Minibinder variants against an archaeal tRNA methyltransferase

The target was tRNA (pseudouridine(54)-N(1))-methyltransferase from Archaea.

Target sequence: MANRNFVIIGHRAHTVADWKLDDLCGGAGRLDVLVRCVTTALWKSHGIRRDTNIWLILNGPPNPPVTVHFNGEKIRYLNPDERSTAALVRNGLIKFKNETEPMETSPGITMERIGLDKVLKKMPNPVLFSENGEDVMNDANTFVLGDDKDPTEEEMEILNDLPKISLGKESLLSSACITLIHHHLDSA

Starting minibinder sequence: SEELRKLIEEGEERAFSYVKSKGGKYYPTVKESLEIAKEYPSEEEFLFYLEIFLDVVEDDPGNSLSNISIGTAFLANVADEAKND

Here is the predicted structure of the unmutated complex.
Amino acid sequence: MANRNFVIIGHRAHTVADWKLDDLCGGAGRLDVLVRCVTTALWKSHGIRRDTNIWLILNGPPNPPVTVHFNGEKIRYLNPDERSTAALVRNGLIKFKNETEPMETSPGITMERIGLDKVLKKMPNPVLFSENGEDVMNDANTFVLGDDKDPTEEEMEILNDLPKISLGKESLLSSACITLIHHHLDSA
Amino acid sequence: SEELRKLIEEGEERAFSYVKSKGGKYYPTVKESLEIAKEYPSEEEFLFYLEIFLDVVEDDPGNSLSNISIGTAFLANVADEAKND
């Protein structure tokens, strides 16, 4: 089964568990945007999309980068709400705090100290989702999306060579883009 | 191990006490879910998800009933998945 890969660039999301669940927006550096993408990427009405992977790239303080990989095939005990999803990330960051090597912090969730360029080197056929992109997805398997901030210059140096796709002319939240991407792929 | 069992017992008692006092209508579901979830995963895995539940329900106690609703749904899903293992 072909994998669907989502890569979410989190510009401010904290890289340690120095925040509380009731303040994902402020204390966690807009982690709310990222965990909403996890829910949208991995959930169907009656189960987990076992062919889907989502990588959250945490670039916030104190020790960026940290990438959190949710593997739909292996994930267990995921619930679709943001609060429990954020709790899995938070408790994983506690386990990962002093680790330098990739670590599975719970079934289907792996943490690693890599950033955008190394994540993309692992991915087949990456495309950048952009309102200025083409209407055609072709054989794209990896969809790069942002959080609430525009890409940095360093990120654009990595991203500029990627094909760009769009599903419409309106600027949409990354979680909404994921829904549209899934709908398109489900209809093919 | 005996340390793991003690932590699990303490965590369960803490969970039951909190749910009874702050959202008692959820207590039967939490109790049933924990009993089911405990049977299948390793003690280490069970403790991890019990601690997730406690974090979810106890963080921000001004919204305890809403948080218990969310935690109960999480725990029910854990139990369902554990049963199918």

Every structure and binding outcome described here was predicted by computation, not measured.

Round 1 tried I52V, and the model suggested that it left affinity for the target far higher than before. On binder helix 3, valine sat against the same target residues as isoleucine had: Ala87, Leu88 and Asn91. Its neighbours gained contacts, with binder Phe48, Tyr49 and Asp55 reaching target Gly92, Ser106 and Arg90, respectively. Losing a methyl group probably let the helix settle closer. This variant became the current lead.

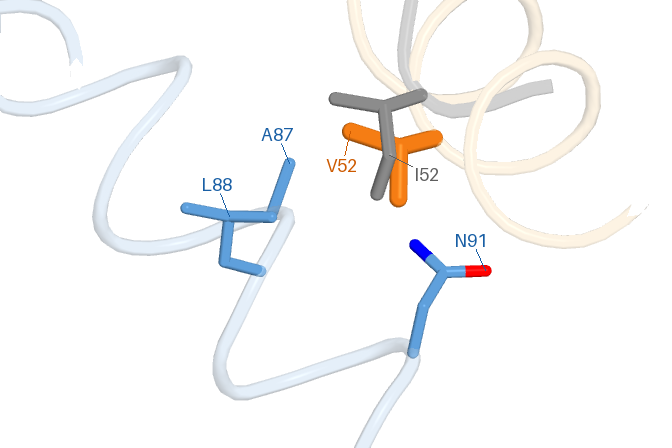
I52V beside target Ala87, Leu88 and Asn91, with the old side chain in gray, the new one in orange and target residues in blue. Here and below, any dashes link polar atoms that lie close in one sampled model; the text follows the consensus of the predictions, so the two can differ.

The short version for Y49Q in round 2 was likely much worse binding. Tyr49, on binder helix 3, had rested against target Tyr77 and Ser106. With glutamine there, the binder could not be placed reliably on the target. A flexible amide was presumably a poor replacement for a broad ring next to another aromatic residue. Tyr49 stayed.

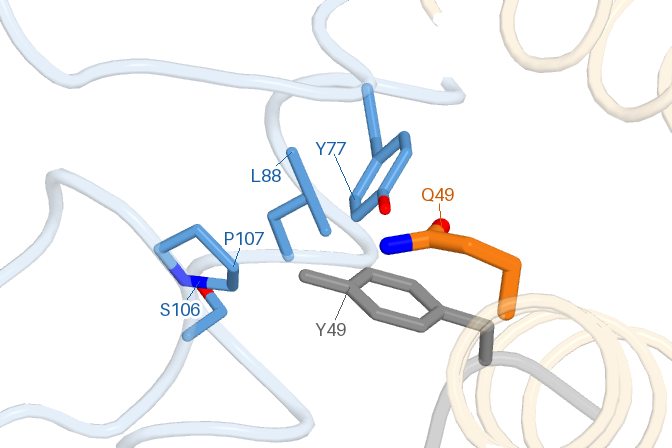
Y49Q with target Tyr77, Leu88, Ser106 and Pro107.

With V56D swapped in for round 3, the design ended up a far weaker predicted binder. Val56, also on binder helix 3, had lain against target Arg83 and Ser84, with a backbone hydrogen bond to Arg83. The variant gave no dependable bound arrangement and was dropped. The cost of stripping water from a carboxylate may have outweighed any attraction to the arginine.

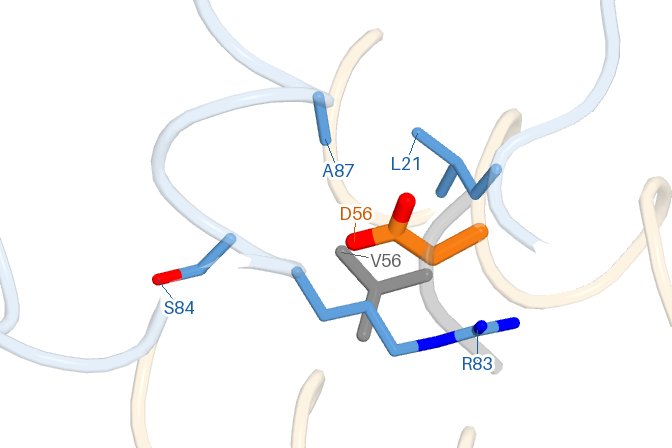
V56D laid onto the earlier design's pose, with target Leu21, Arg83, Ser84 and Ala87.

In round 4, the F48L variant showed greatly reduced predicted binding. From binder helix 3, Phe48 had spanned target Asn91, Gly92, Lys95 and Ser106, whereas leucine reached only Ser106. Binder Asp55 also lost its contact with target Arg90 and its hydrogen bond to Asn91, and new contacts elsewhere did not compensate. The site seemed to need the reach and flat face of a ring, so Phe48 was retained.

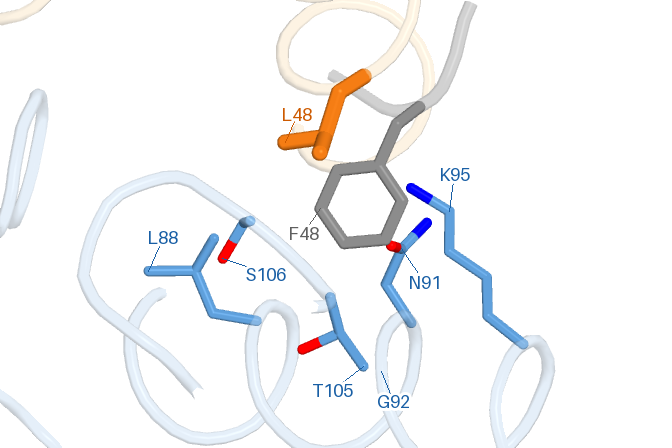
F48L with target Asn91, Gly92, Lys95 and Ser106.

In terms of binding the target, V52L in round 5 presumably made the binder far inferior to the current lead. Leucine met target Ala87 and Leu88 but no longer Asn91, and the neighbouring contacts gained in round 1 disappeared. Taken with the isoleucine result, this suggested a space too tight for an extra carbon, however the side chain branched. Val52 remained.

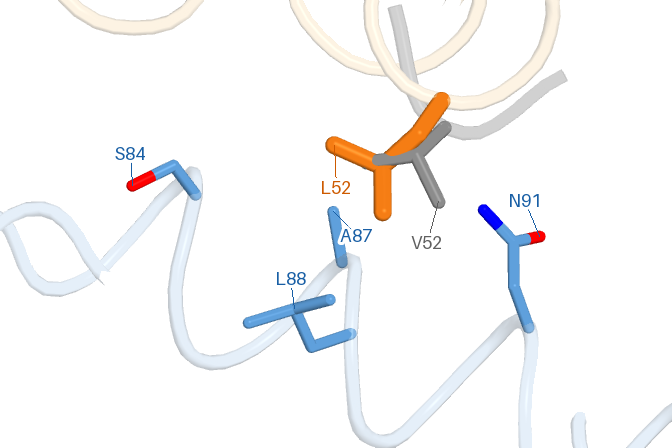
V52L with target Ser84, Ala87, Leu88 and Asn91.

For F74L in round 6, the model suggested that affinity stayed about where it was. Phe74, on binder helix 4, had contacted target Ser84 and Leu88, and leucine kept only Ser84. Binder Tyr49 and Val56 also lost touch with target Ser106 and Ser84, respectively. A smaller hydrophobic residue was apparently adequate here, but the substitution was not carried forward.

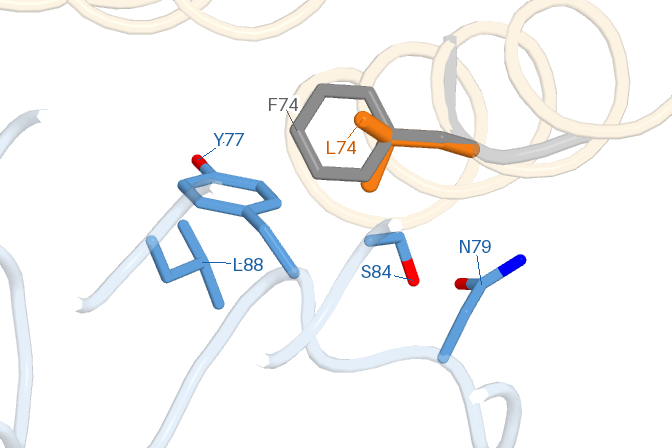
F74L with target Tyr77, Asn79, Ser84 and Leu88.

Round 7 tested F48E, which in short meant likely much worse binding. The ring that had covered target Asn91, Gly92, Lys95 and Ser106 gave way to a charged side chain, and no trustworthy complex emerged. Glutamate might in principle have paired with target Lys95, but, as with leucine, the missing aromatic surface seemed decisive. The current lead was unchanged.

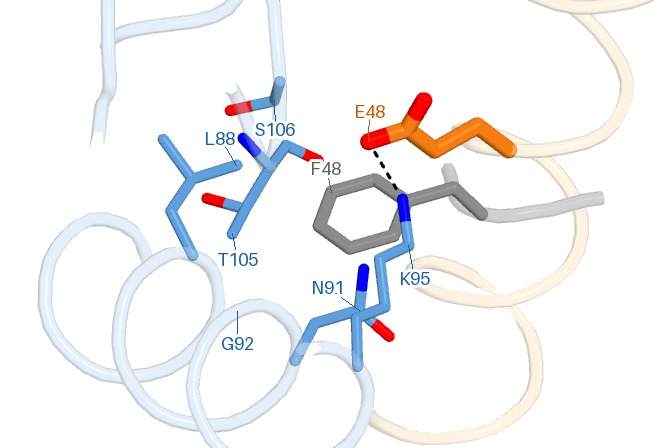
E48 in place of phenylalanine (F48E), with target Asn91, Gly92, Lys95 and Ser106.

Swapping in V52Q for round 8 produced what was expected to be a far weaker binder. Valine had fitted against target Ala87, Leu88 and Asn91, while the variant's placement was too uncertain to assign contacts. Glutamine is both longer and polar, so the result agreed with a preference for a small nonpolar residue. It was set aside.

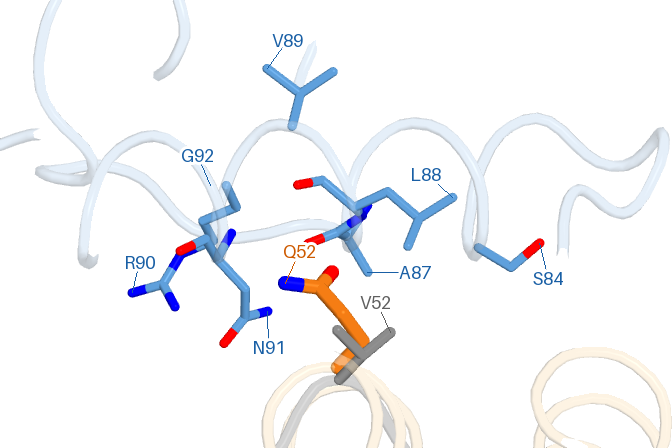
V52Q superimposed on the earlier design's pose, with target Ala87, Leu88, Asn91 and their neighbours.

The F48Y variant of round 9 showed reduced binding in the prediction, though the loss was smaller than with leucine or glutamate. Tyrosine kept contact with target Asn91 and Ser106 and formed a hydrogen bond to the backbone of Gly92, but lost Lys95. Binder Tyr49 also parted from target Ser106. The ring probably preserved much of the fit, while accommodating the hydroxyl cost more than its hydrogen bond returned. Phe48 stayed.

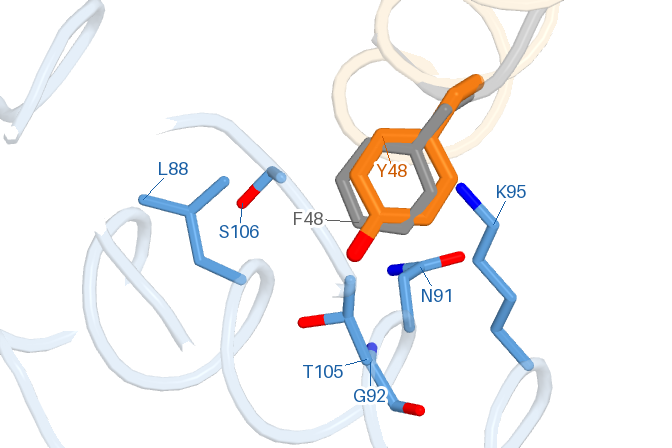
F48Y with target Leu88, Asn91, Gly92, Lys95 and Ser106.

In round 10, E51N presumably made the binder superior to the current lead at binding the target. Both glutamate and asparagine at this position on binder helix 3 only grazed target Asn91, and binder Tyr49 lost its contact with target Ser106. The contacts did not explain the gain, although removing a charge at the edge of the interface may have helped. The current lead became I52V+E51N.

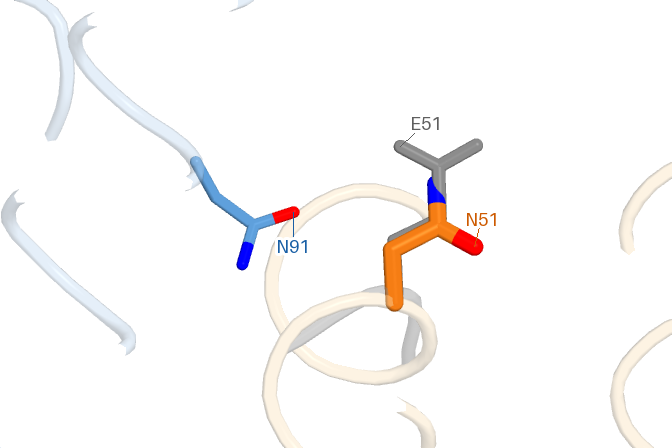
E51N beside target Asn91.

Round 11 tried F16L, and the model suggested that it left affinity roughly where it was. Neither phenylalanine nor leucine at this position on binder helix 1 made a lasting contact with the target, which was consistent with a neutral result. The substitution was not kept.

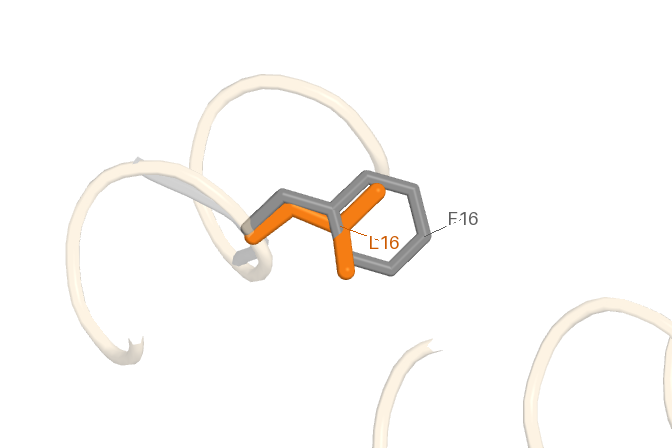
F16L, with no target residue close enough to be drawn.

The short version for V56Q in round 12 was likely worse binding. Glutamine preserved the backbone hydrogen bond to target Arg83 and the contact with Ser84, but leaned on Ala87 instead of Arg83. Hydrogen bonds from binder Asn67 to target Arg83 and from binder Ala73 to target Asn79 were lost. Together with the aspartate result, this pointed to a site better suited to a compact nonpolar side chain, and Val56 remained.

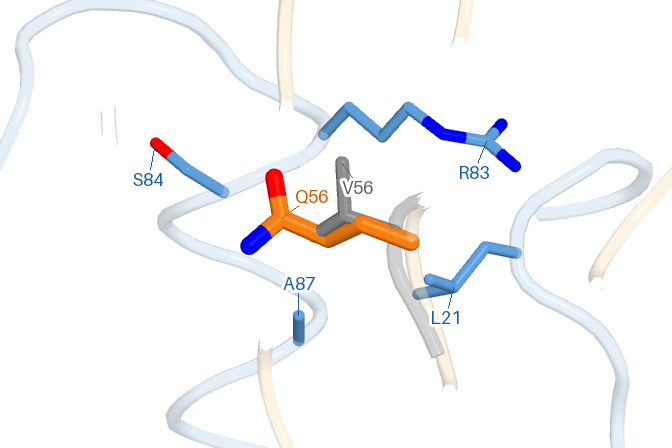
V56Q with target Leu21, Arg83, Ser84 and Ala87.

With P41L swapped in for round 13, the design ended up a stronger predicted binder. Pro41, in a binder loop, had made no consistent target contact, while leucine brushed target Tyr77. Elsewhere, binder Asp59 lost its salt bridge to target Arg83 and its hydrogen bond to the backbone of target Asp22. So light a new contact hardly explained the gain, and freeing the loop from proline's constraint may have contributed. The current lead became I52V+E51N+P41L.

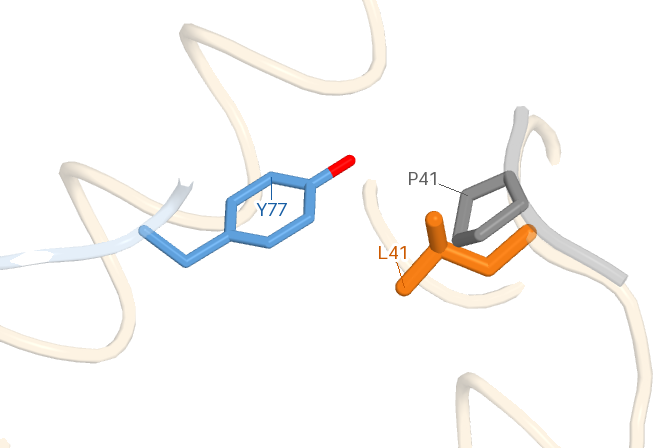
P41L beside target Tyr77.

In round 14, the E9L variant showed essentially unchanged predicted binding. Position 9 lay on binder helix 1, and neither side chain engaged the target persistently. The added hydrophobic surface apparently had nothing on the target to cover, and Glu9 was retained.

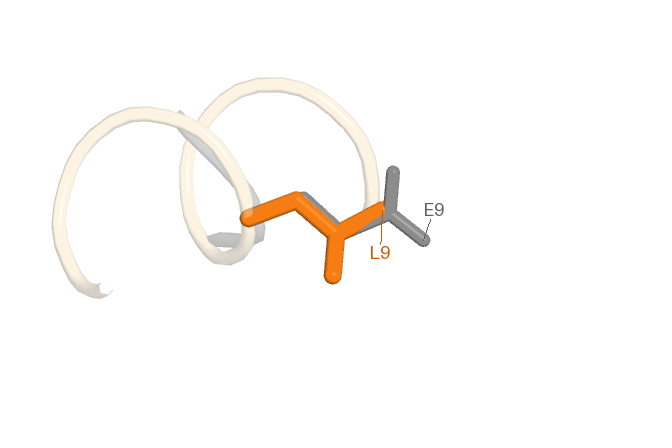
E9L, with no target residue near enough to appear.

As for Y49T in round 15, it presumably left the binder inferior to the current lead in binding. Binder Tyr49 had by now been nestling against target Tyr77 and Leu88, whereas threonine held no stable target contact. The salt bridge between binder Asp59 and target Arg83 returned without making up the difference. As with glutamine, the likely problem was the loss of a large ring against this hydrophobic patch. Tyr49 stayed.

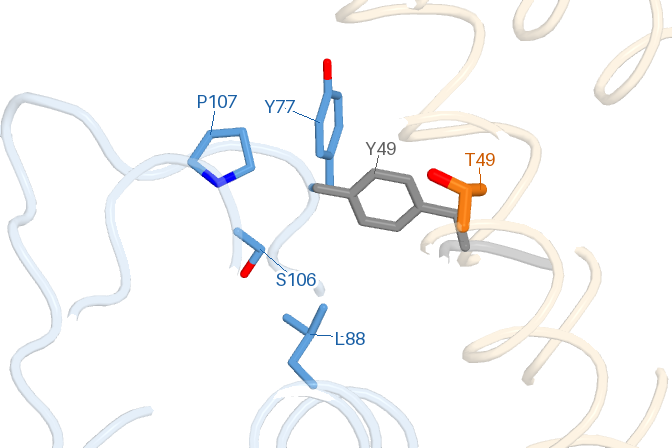
Y49T with target Tyr77, Leu88, Ser106 and Pro107.

For L41F in round 16, the model suggested that affinity remained about the same. From the binder loop, phenylalanine made fuller contact with target Tyr77 than leucine had. However, binder Phe48 lost target Gly92 and binder Tyr49 lost target Leu88, so the local gain may have been cancelled along helix 3. Leu41 was kept.

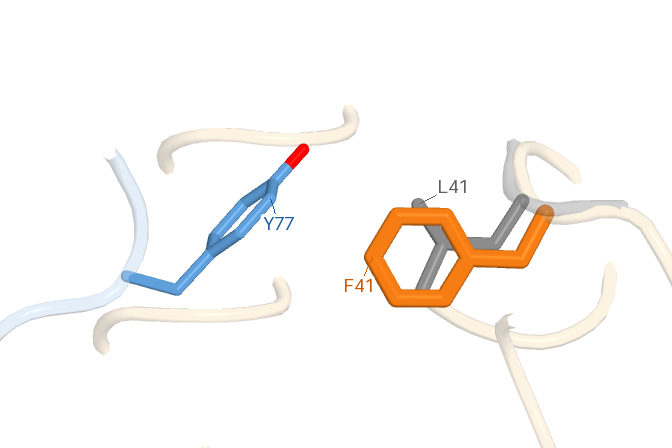
L41F beside target Tyr77.

Round 17 tested V78Y, and the upshot was likely much worse binding. On binder helix 4, both valine and tyrosine lay against target Tyr77. Binder Phe74 lost contact with target Leu88, although binder Asp59 regained its links to target Asp22 and Arg83. The bulky ring may have crowded a space that valine already filled, disturbing the seating of the helix. The substitution was dropped.

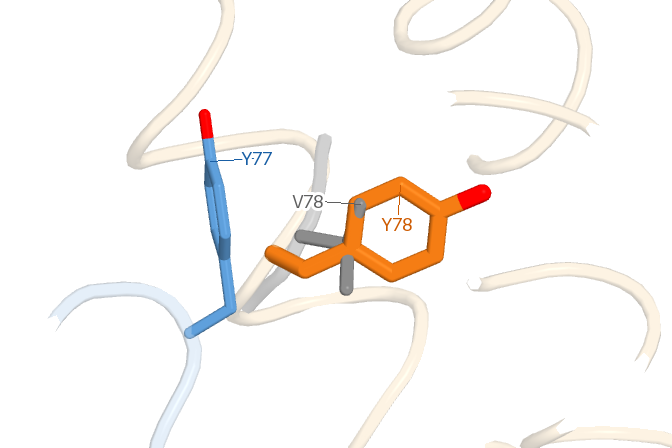
V78Y beside target Tyr77.

With A73F swapped in for round 18, the design was predicted to bind much like the current lead. Ala73, on binder helix 4, had made a backbone hydrogen bond to target Asn79, whereas phenylalanine only skimmed that residue. Binder Asp59 recovered its hydrogen bond to the backbone of target Asp22. The ring seemed to be tolerated without finding a useful surface, and it was not carried forward.

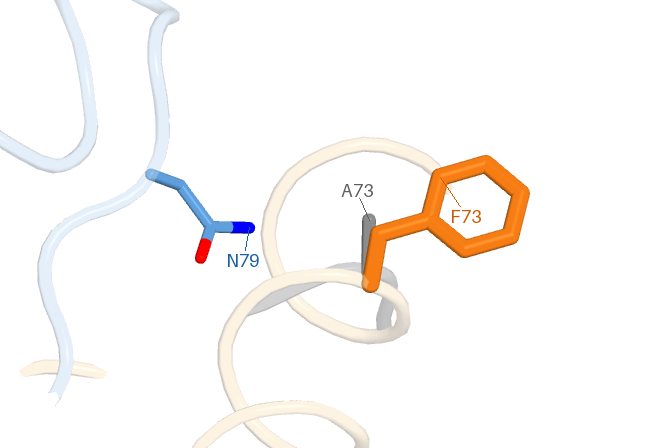
A73F beside target Asn79.

The best design overall was I52V+E51N+P41L, which ranked far above the start and had a confidently predicted interface.

Final sequence: SEELRKLIEEGEERAFSYVKSKGGKYYPTVKESLEIAKEYLSEEEFLFYLNVFLDVVEDDPGNSLSNISIGTAFLANVADEAKND

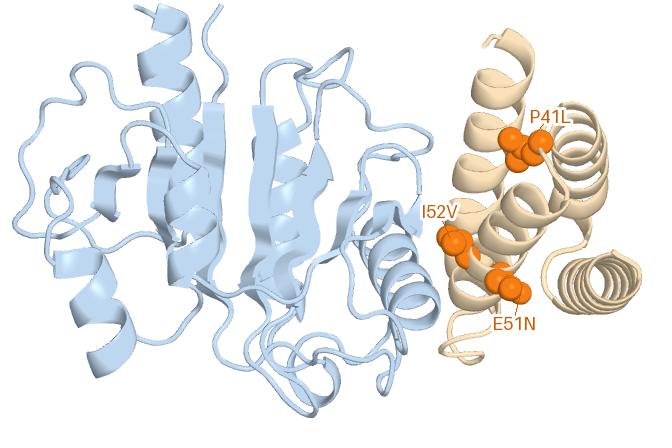
The whole final complex, with the target in pale blue, the binder in pale orange and the side chains that differ from the start as orange spheres.

The predictions favored a binder whose helices 3 and 4 brought closely sized side chains against the target helix spanning Arg83 to Lys95 and the loop around Tyr77. On binder helix 3, position 48 did best with phenylalanine over target Asn91, Gly92 and Ser106, and position 49 with tyrosine against target Tyr77 and Leu88. Valine was preferred at binder position 52 against target Ala87, Leu88 and Asn91, at position 56 against target Arg83 and Ser84, and at position 78 against target Tyr77. Binder position 74 accepted either phenylalanine or leucine. At the binder's margins, asparagine was favored over glutamate at 51 and leucine over proline at 41, where phenylalanine did about as well as leucine.

Polar contacts surrounded this core in the final model. Binder Asp55 paired with target Arg90, binder Glu81 and Asp85 paired with target Arg76, and binder Asn67 and Asn77 formed hydrogen bonds to target Arg83 and Asn79, respectively, although none of these positions was varied. The substitutions tried at binder positions 9, 16 and 73 offered no predicted benefit. The predictions argued against removing the rings at 48 and 49, adding a hydroxyl at 48, enlarging the valines at 52 and 78, and putting polar or charged side chains at 48, 52 or 56.